Interviewer: The target is a phage gp6-like head-tail connector protein from Aeromonas, possibly a single domain of it, and the binder is a 75-residue minibinder.

The target sequence is: MYIISENMQKLETEQCTNIDELKNKVQIVHTLTDEDLIRSLKAAFSYAEKYLARKLQRHTIQTCVLLPANTKGQMYMRWGNCELEYITVGGERLEHIKDYRVQRNKLQIEPVPYERELVIQYSCGFSTARGKNQIPDEVIQGILMFAGTLHQTRTDAISEPLKRAVICSENLLRPYRLRG

The starting binder is: SLNSFFAKFHRLNPMPMLRSRDPKSIKKSIENLKELKKEYPEAEKIIDDAIEKLEEGVSIANVFVFIFRSVLDNQ

Structure prediction before any mutation:
Amino acid sequence: MYIISENMQKLETEQCTNIDELKNKVQIVHTLTDEDLIRSLKAAFSYAEKYLARKLQRHTIQTCVLLPANTKGQMYMRWGNCELEYITVGGERLEHIKDYRVQRNKLQIEPVPYERELVIQYSCGFSTARGKNQIPDEVIQGILMFAGTLHQTRTDAISEPLKRAVICSENLLRPYRLRG
Amino acid sequence: SLNSFFAKFHRLNPMPMLRSRDPKSIKKSIENLKELKKEYPEAEKIIDDAIEKLEEGVSIANVFVFIFRSVLDNQ
Repeated sequence: MYIISENMQKLETEQCTNIDELKNKVQIVHTLTDEDLIRSLKAAFSYAEKYLARKLQRHTIQTCVLLPANTKGQMYMRWGNCELEYITVGGERLEHIKDYRVQRNKLQIEPVPYERELVIQYSCGFSTARGKNQIPDEVIQGILMFAGTLHQTRTDAISEPLKRAVICSENLLRPYRLRG
Repeated sequence: SLNSFFAKFHRLNPMPMLRSRDPKSIKKSIENLKELKKEYPEAEKIIDDAIEKLEEGVSIANVFVFIFRSVLDNQ
């Protein structure tokens, strides 16, 4: 089973259109601490996503694969909280159980006696929305602890307070870390 | 600015409040957002959505992440 291409897109449910009209306005006076806070949080979220191997918001992933004849396909959906949407061959959807099975994040595709190009689409990642994909509060607390230290020190990335914040953040994140 | 709105929201919701799920903390957070809506009309849609999420039972911590993401997406 050979991956031909993979595309990831964020879901746009959290955007506000009014801010786009303000992007190009005359420079607005604001404190450097406000911008520095935003930067520290961005860094903390990016670090947490990397450490967890999870996305902290919903994404849609479309993976195109080549499945050789007489080969059972196997694929792991990535980034956590995975929900398979469809698998298509030539634009026609495959049937669950008959053509494929899903067990947690593992996808198994039944062999056929000819080569196929599959389009596999799934969603993944945590969400702020109520439900099974909601970010655990402990993960948010770990991120905020780390971001708070980054904001307060405003120094080079490697300092003793920053090293301690990384360790404390990792202790809160570790139970949610995906293996692999 | 949206950055100033977020910074003030962050200051009004310290870590103990973000950890809390009790009705008093949720009510206080909604009150804070309503006051911020008066000060930051540019954040009205984000604030209205955040209040709705709190009323639906979304945790204050997750609403904080929602607001942060919304501010970033509108930079």

Where does it sit?

Designer: On a largely helical surface, where the target's Leu37, Ile38, Leu41, Phe45, Ile140 and Leu144 are flanked by Asp34 and Asp137. The binder mainly uses its first and fifth helices. Every structure and outcome here reflects a computer's prediction, and none is measured.

Interviewer: The first step is p.His10Phe/p.Ala61Leu. The binder's His10 rests on the target's Leu37, and its Ala61 on Asp137 and Ile140. How would you characterise the effect?

Designer: Favourable: predicted binding improves, and this becomes the incumbent, the design to beat. The pose shifts. Phe10 meets the target's Val29, His30, Leu37 and Leu144, with a backbone hydrogen bond to His30, while Leu61 adds Gln141. The binder's Arg11 also gains a salt bridge to Asp34. Greasier side chains probably fill the site better, though neither mutation can be credited alone.

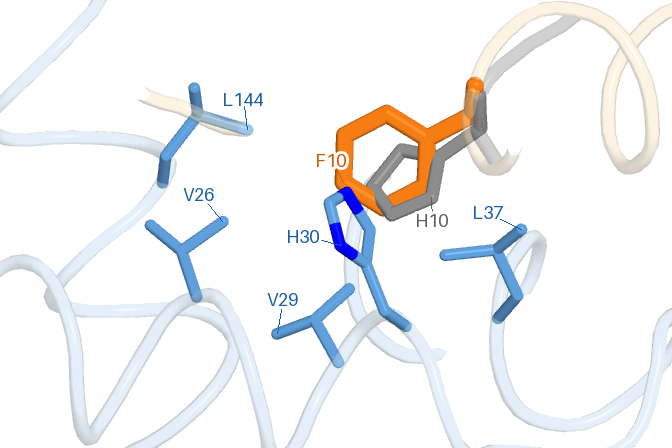
Position p.His10Phe is shown near the target's Val29, His30, Leu37 and Leu144, with the old side chain gray, the new one orange and target residues blue. Throughout, dashed lines are the polar contacts of just the one model drawn; the text follows the consensus of the predictions, so the two can differ.

Interviewer: The binder's Arg69, in helix five, hydrogen-bonds to the target's Gln57. Should I expect p.Arg69Tyr to leave binding intact or change it?

Designer: Leave it about intact, as predicted, so the incumbent stays. The pose is different, though: Tyr69 lies against the target's Ile28, Leu144 and Gly148, hydrogen-bonding to the backbone of the latter two. Those contacts may simply offset what is lost.

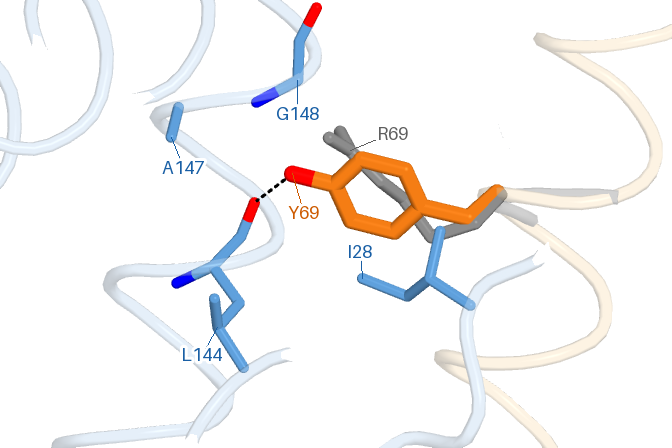
Here p.Arg69Tyr appears with the target's Ile28, Leu144 and Gly148, the old binder overlaid on the new pose.

Interviewer: Does p.Arg69Phe, replacing that same partner of Gln57, weaken or strengthen the grip?

Designer: It weakens the modelled grip and is dropped. Again the pose differs, with Phe69 against the target's Ile28, Leu32, Leu144 and Gly148. Lacking tyrosine's hydroxyl, it cannot make those hydrogen bonds, which may account for the difference.

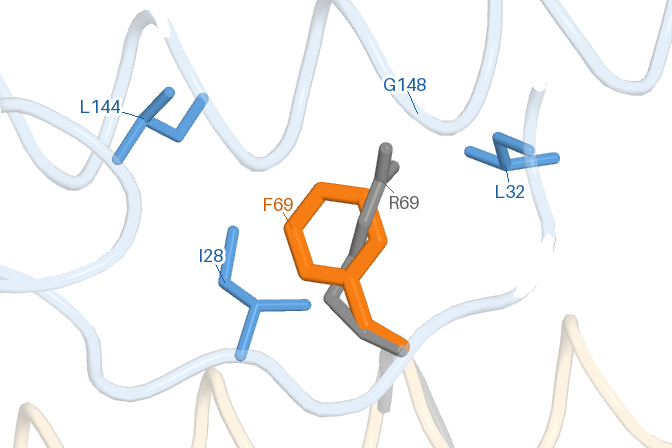
This overlay shows p.Arg69Phe beside the target's Ile28, Leu32, Leu144 and Gly148.

Interviewer: The binder's Phe10, in helix one, touches the target's Val29, His30, Leu37 and Leu144. Is p.Phe10Thr likely to reinforce the interaction?

Designer: No, it is predicted to undermine it severely, so Phe10 stays. No reliable binding arrangement emerges. Threonine is presumably too small and polar to cover the patch beneath the ring.

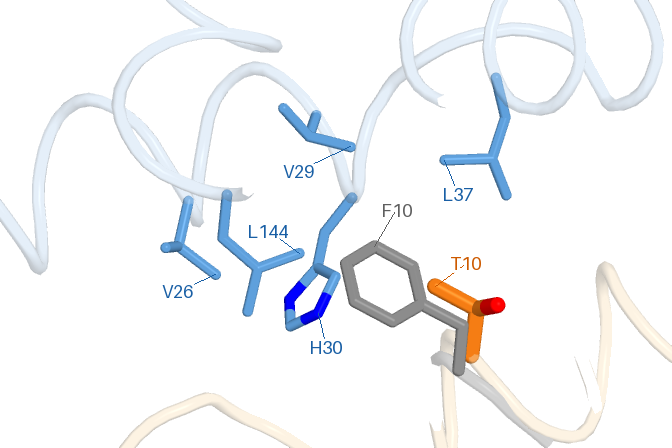
The p.Phe10Thr variant is laid onto the earlier pose, near the target's Val29, His30 and Leu37.

Interviewer: Take p.Arg21His/p.Phe64Pro. The binder's Arg21, in a loop, forms a salt bridge with the target's Asp137, and its Phe64 sits on Leu41 and Leu144. Does the pair reduce the hold?

Designer: Yes, the computed hold falls sharply, and both are discarded. The binder has no dependable placement. Histidine would likely give up the salt bridge, while proline removes a ring and could distort helix five. Either or both could be responsible.

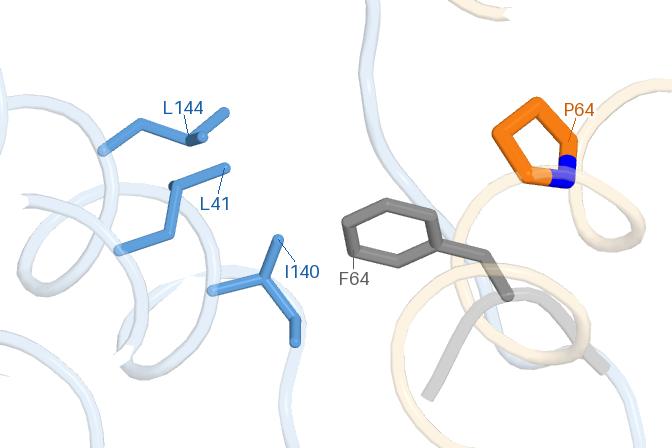
A close-up shows p.Phe64Pro with the target's Leu41, Ile140 and Leu144.

Interviewer: The binder's Asn62, in helix five, touches the target's Gln134 and Ile140 and hydrogen-bonds to Asp137 and the backbone of Ile135. What is the effect of p.Asn62Tyr?

Designer: Strongly unfavourable: predicted binding suffers greatly, and Asn62 stays. The complex cannot be placed with confidence. A compact amide can donate hydrogen bonds to both partners, whereas tyrosine probably crowds the spot and breaks them.

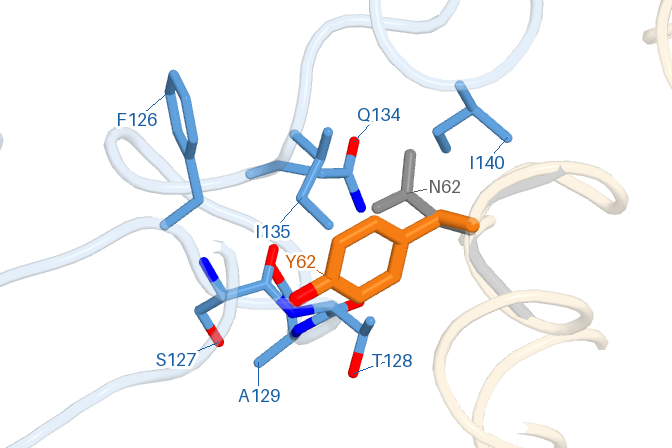
The p.Asn62Tyr variant is superposed on the earlier pose, among the target's Thr128, Gln134, Ile135 and Ile140.

Interviewer: The binder's Pro16, in helix two, has no persistent contact with the target. Does p.Pro16Leu leave binding alone or change it?

Designer: The prediction changes for the better, making this the incumbent. Leu16 has no lasting contact either. The pose shifts, the binder's Phe10 loses its backbone bond to His30, and its Met15 leaves the target's Leu22 and Val26. The contacts don't explain the gain, but leucine may steady the helix.

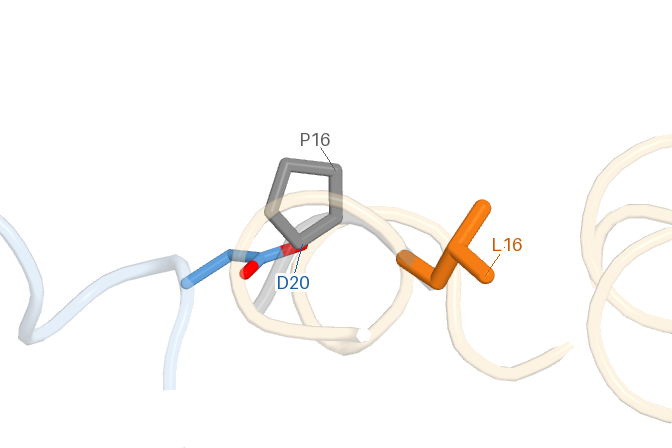
The site of p.Pro16Leu is drawn with the target's Asp20.

Interviewer: With the binder's Leu16 making no regular contact, does p.Leu16Asn weaken or strengthen the grip?

Designer: It is expected to weaken it, so Leu16 stays. Asn16 finds no consistent partner, although the binder's Phe10 picks up the target's Leu144. Asparagine and proline both suit helices less than leucine does, so local shape could explain both steps.

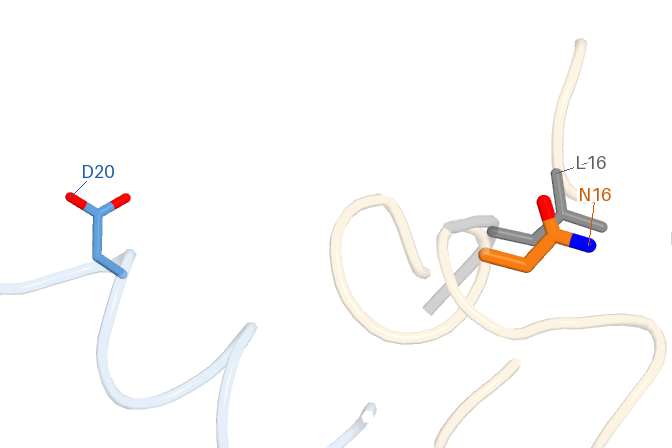
The site of p.Leu16Asn is drawn with the target's Asp20.

Interviewer: In helix two, the binder's Met17 grazes the target's Leu144, and in helix four its Lys53 brushes Thr128 and Ala129. Would p.Met17Lys/p.Lys53Asn reinforce the interaction?

Designer: No, the prediction is that they undermine it, and neither is kept. Lys17 only skims the target's Asp20, and Asn53 has no stable contact, though the binder's Ser4 gains a hydrogen bond to Asp34. Such faint contacts explain little, and the two effects can't be separated.

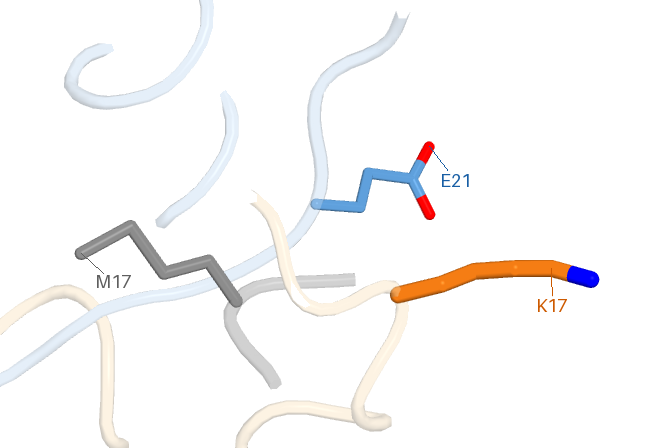
This overlay shows p.Met17Lys near the target's Glu21.

Interviewer: The binder's Ala7, in helix one, lies against the target's Asp34. Does p.Ala7Trp reduce the hold?

Designer: Yes, the modelled hold is greatly reduced, so Ala7 remains. No trustworthy pose is found. The helix probably passes too close to the target here to admit tryptophan's double ring.

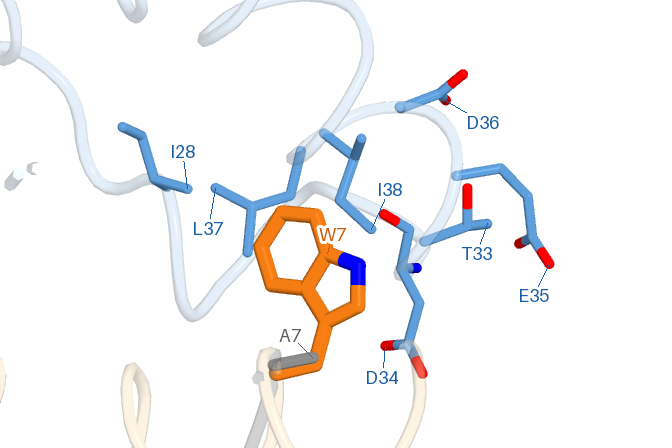
The p.Ala7Trp variant is laid onto the earlier pose, by the target's Thr33, Asp34, Leu37 and Ile38.

Interviewer: The binder's Phe66 leans on the target's Thr128. In this incumbent, its Arg69 touches Gln57 and makes a salt bridge with Glu49. How do you characterise p.Phe66Leu/p.Arg69Leu?

Designer: Unfavourable: predicted binding suffers, and the pair is set aside. Leu66 still meets Thr128 and Leu69 still meets Gln57, but the salt bridge goes, as does the contact of the binder's Asn3 with the target's Ile38. The leucines may cover too little surface, though I can't apportion the loss.

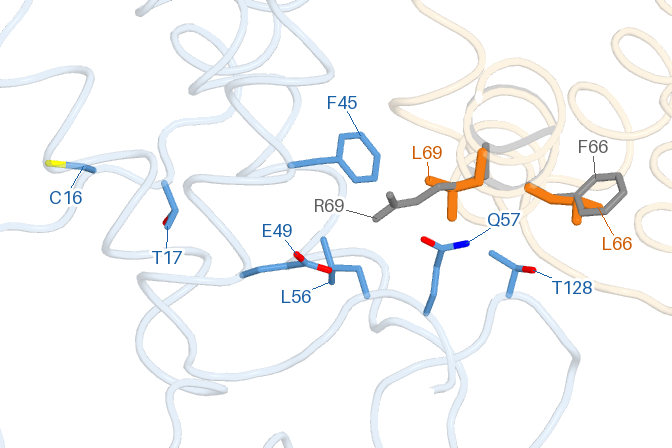
Both p.Phe66Leu and p.Arg69Leu are shown with the target's Phe45, Glu49, Gln57 and Thr128.

Interviewer: And p.Arg69His, starting from the same contacts with Glu49 and Gln57? Is binding left intact or changed?

Designer: Left essentially intact in the prediction, so the incumbent stands. His69 gives up the salt bridge and rests on the target's Leu56 and Gln57. That suggests the charge pair is dispensable when a ring supplies some packing instead.

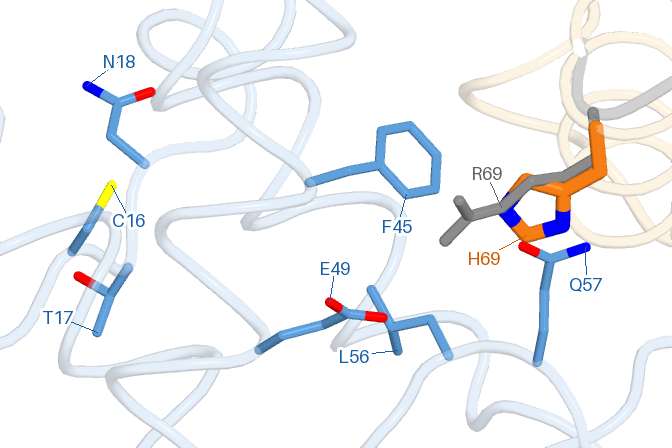
A close-up shows p.Arg69His with the target's Glu49, Leu56 and Gln57.

Interviewer: The binder's Ser20, in a loop, just brushes the target's Asp137. Does p.Ser20Glu weaken or strengthen the grip?

Designer: It weakens the computed grip and isn't retained. Glu20 makes no sustained contact. Repulsion from Asp137 is plausible, since both are negatively charged, but that is an inference.

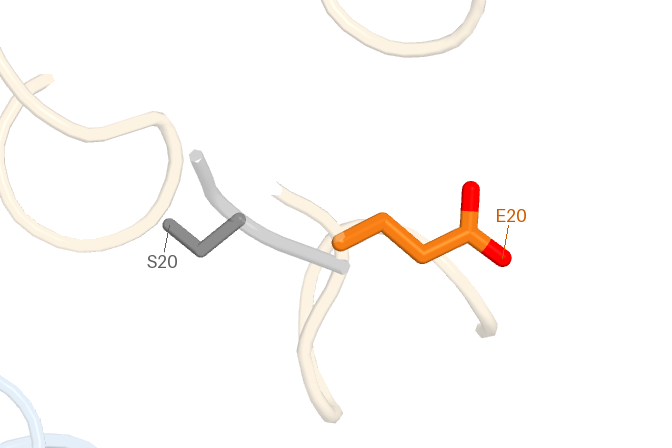
This overlay shows p.Ser20Glu, with no target residue near enough to draw.

Interviewer: The binder's Glu56, in helix four, hydrogen-bonds through its backbone to the target's Arg130. Is p.Glu56Val likely to reinforce the interaction?

Designer: No, it is predicted to leave it much as it is, and Glu56 stays. Val56 keeps that bond, and the binder's Phe10 gains the target's Leu144. Because the bond uses the main chain, the side chain probably matters little.

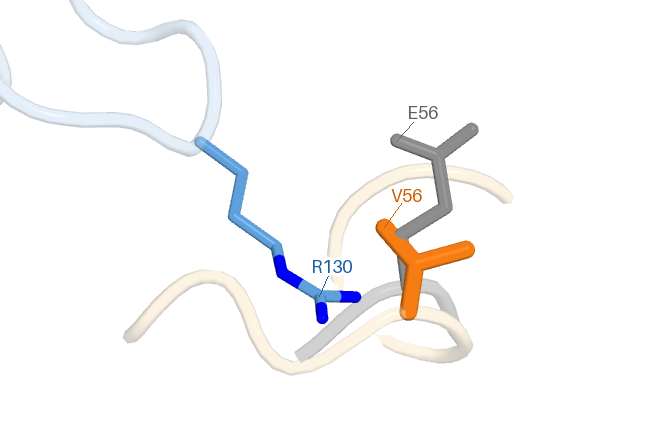
The site of p.Glu56Val is drawn with the target's Arg130.

Interviewer: Consider p.Arg69Tyr on the incumbent carrying Leu16, where the binder's Arg69 pairs with the target's Glu49 and touches Gln57. Does it reduce the hold?

Designer: No, the predicted hold becomes firmer, and this is the new incumbent. Tyr69 nestles against the target's Phe45, Leu56 and Gln57, and the binder's Met15 regains Val26. The ring reaches further than histidine's, and its packing seems to outweigh the lost salt bridge. With Pro16, this mutation gives a different pose and no gain, so its value appears to depend on the rest of the binder.

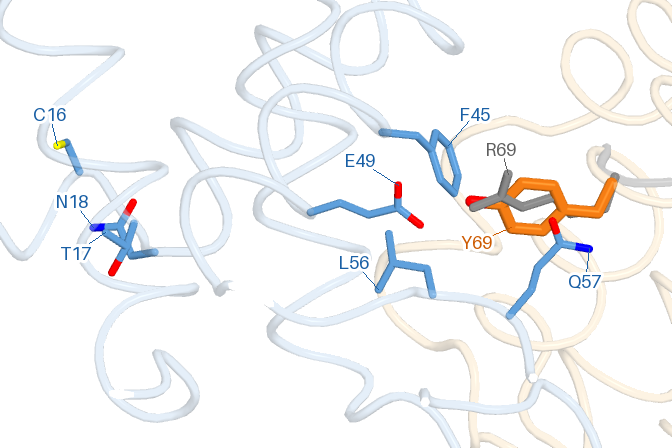
A close-up shows p.Arg69Tyr with the target's Phe45, Glu49, Leu56 and Gln57.

Interviewer: Which design comes out best overall?

Designer: The one carrying p.His10Phe/p.Pro16Leu/p.Ala61Leu/p.Arg69Tyr. It is predicted to bind far better than the start, with a confidently modelled interface.

Its sequence is: SLNSFFAKFFRLNPMLMLRSRDPKSIKKSIENLKELKKEYPEAEKIIDDAIEKLEEGVSILNVFVFIFYSVLDNQ

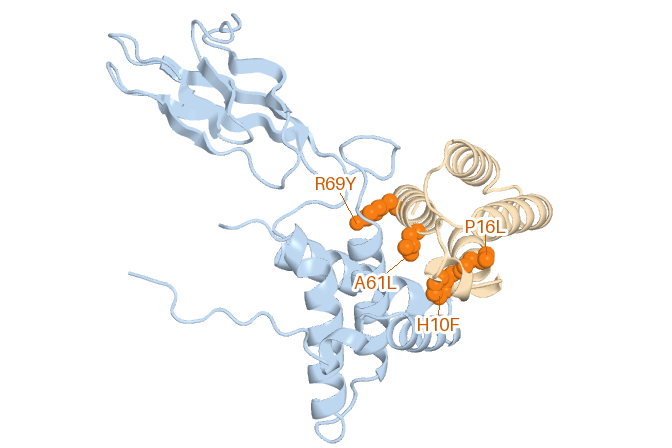
The whole final complex has the target in pale blue, the binder in pale orange and the changed side chains as orange spheres.

Interviewer: So what does this target want from a binder?

Designer: The predictions favour a hydrophobic centre with well-placed polar edges. In helix one, the binder's Phe6 and Phe10 cover the target's Leu37 and its neighbours, while Arg11 pairs with Asp34. In helix five, the binder's Leu61, Phe64, Val65 and Phe68 cover the target's Leu41, Phe45, Ile140 and Leu144, with Tyr69 extending onto Leu56. Around the target's Asp137, they favour hydrogen-bond donors and positive charge, supplied by the binder's Ser20, Arg21, Ser59 and Asn62. Binder position 16 does best with helix-friendly leucine, despite lacking a steady contact.

They disfavour bulky rings at binder positions 7 and 62, a small polar residue at 10, an acid at 20, and probably proline within helix five.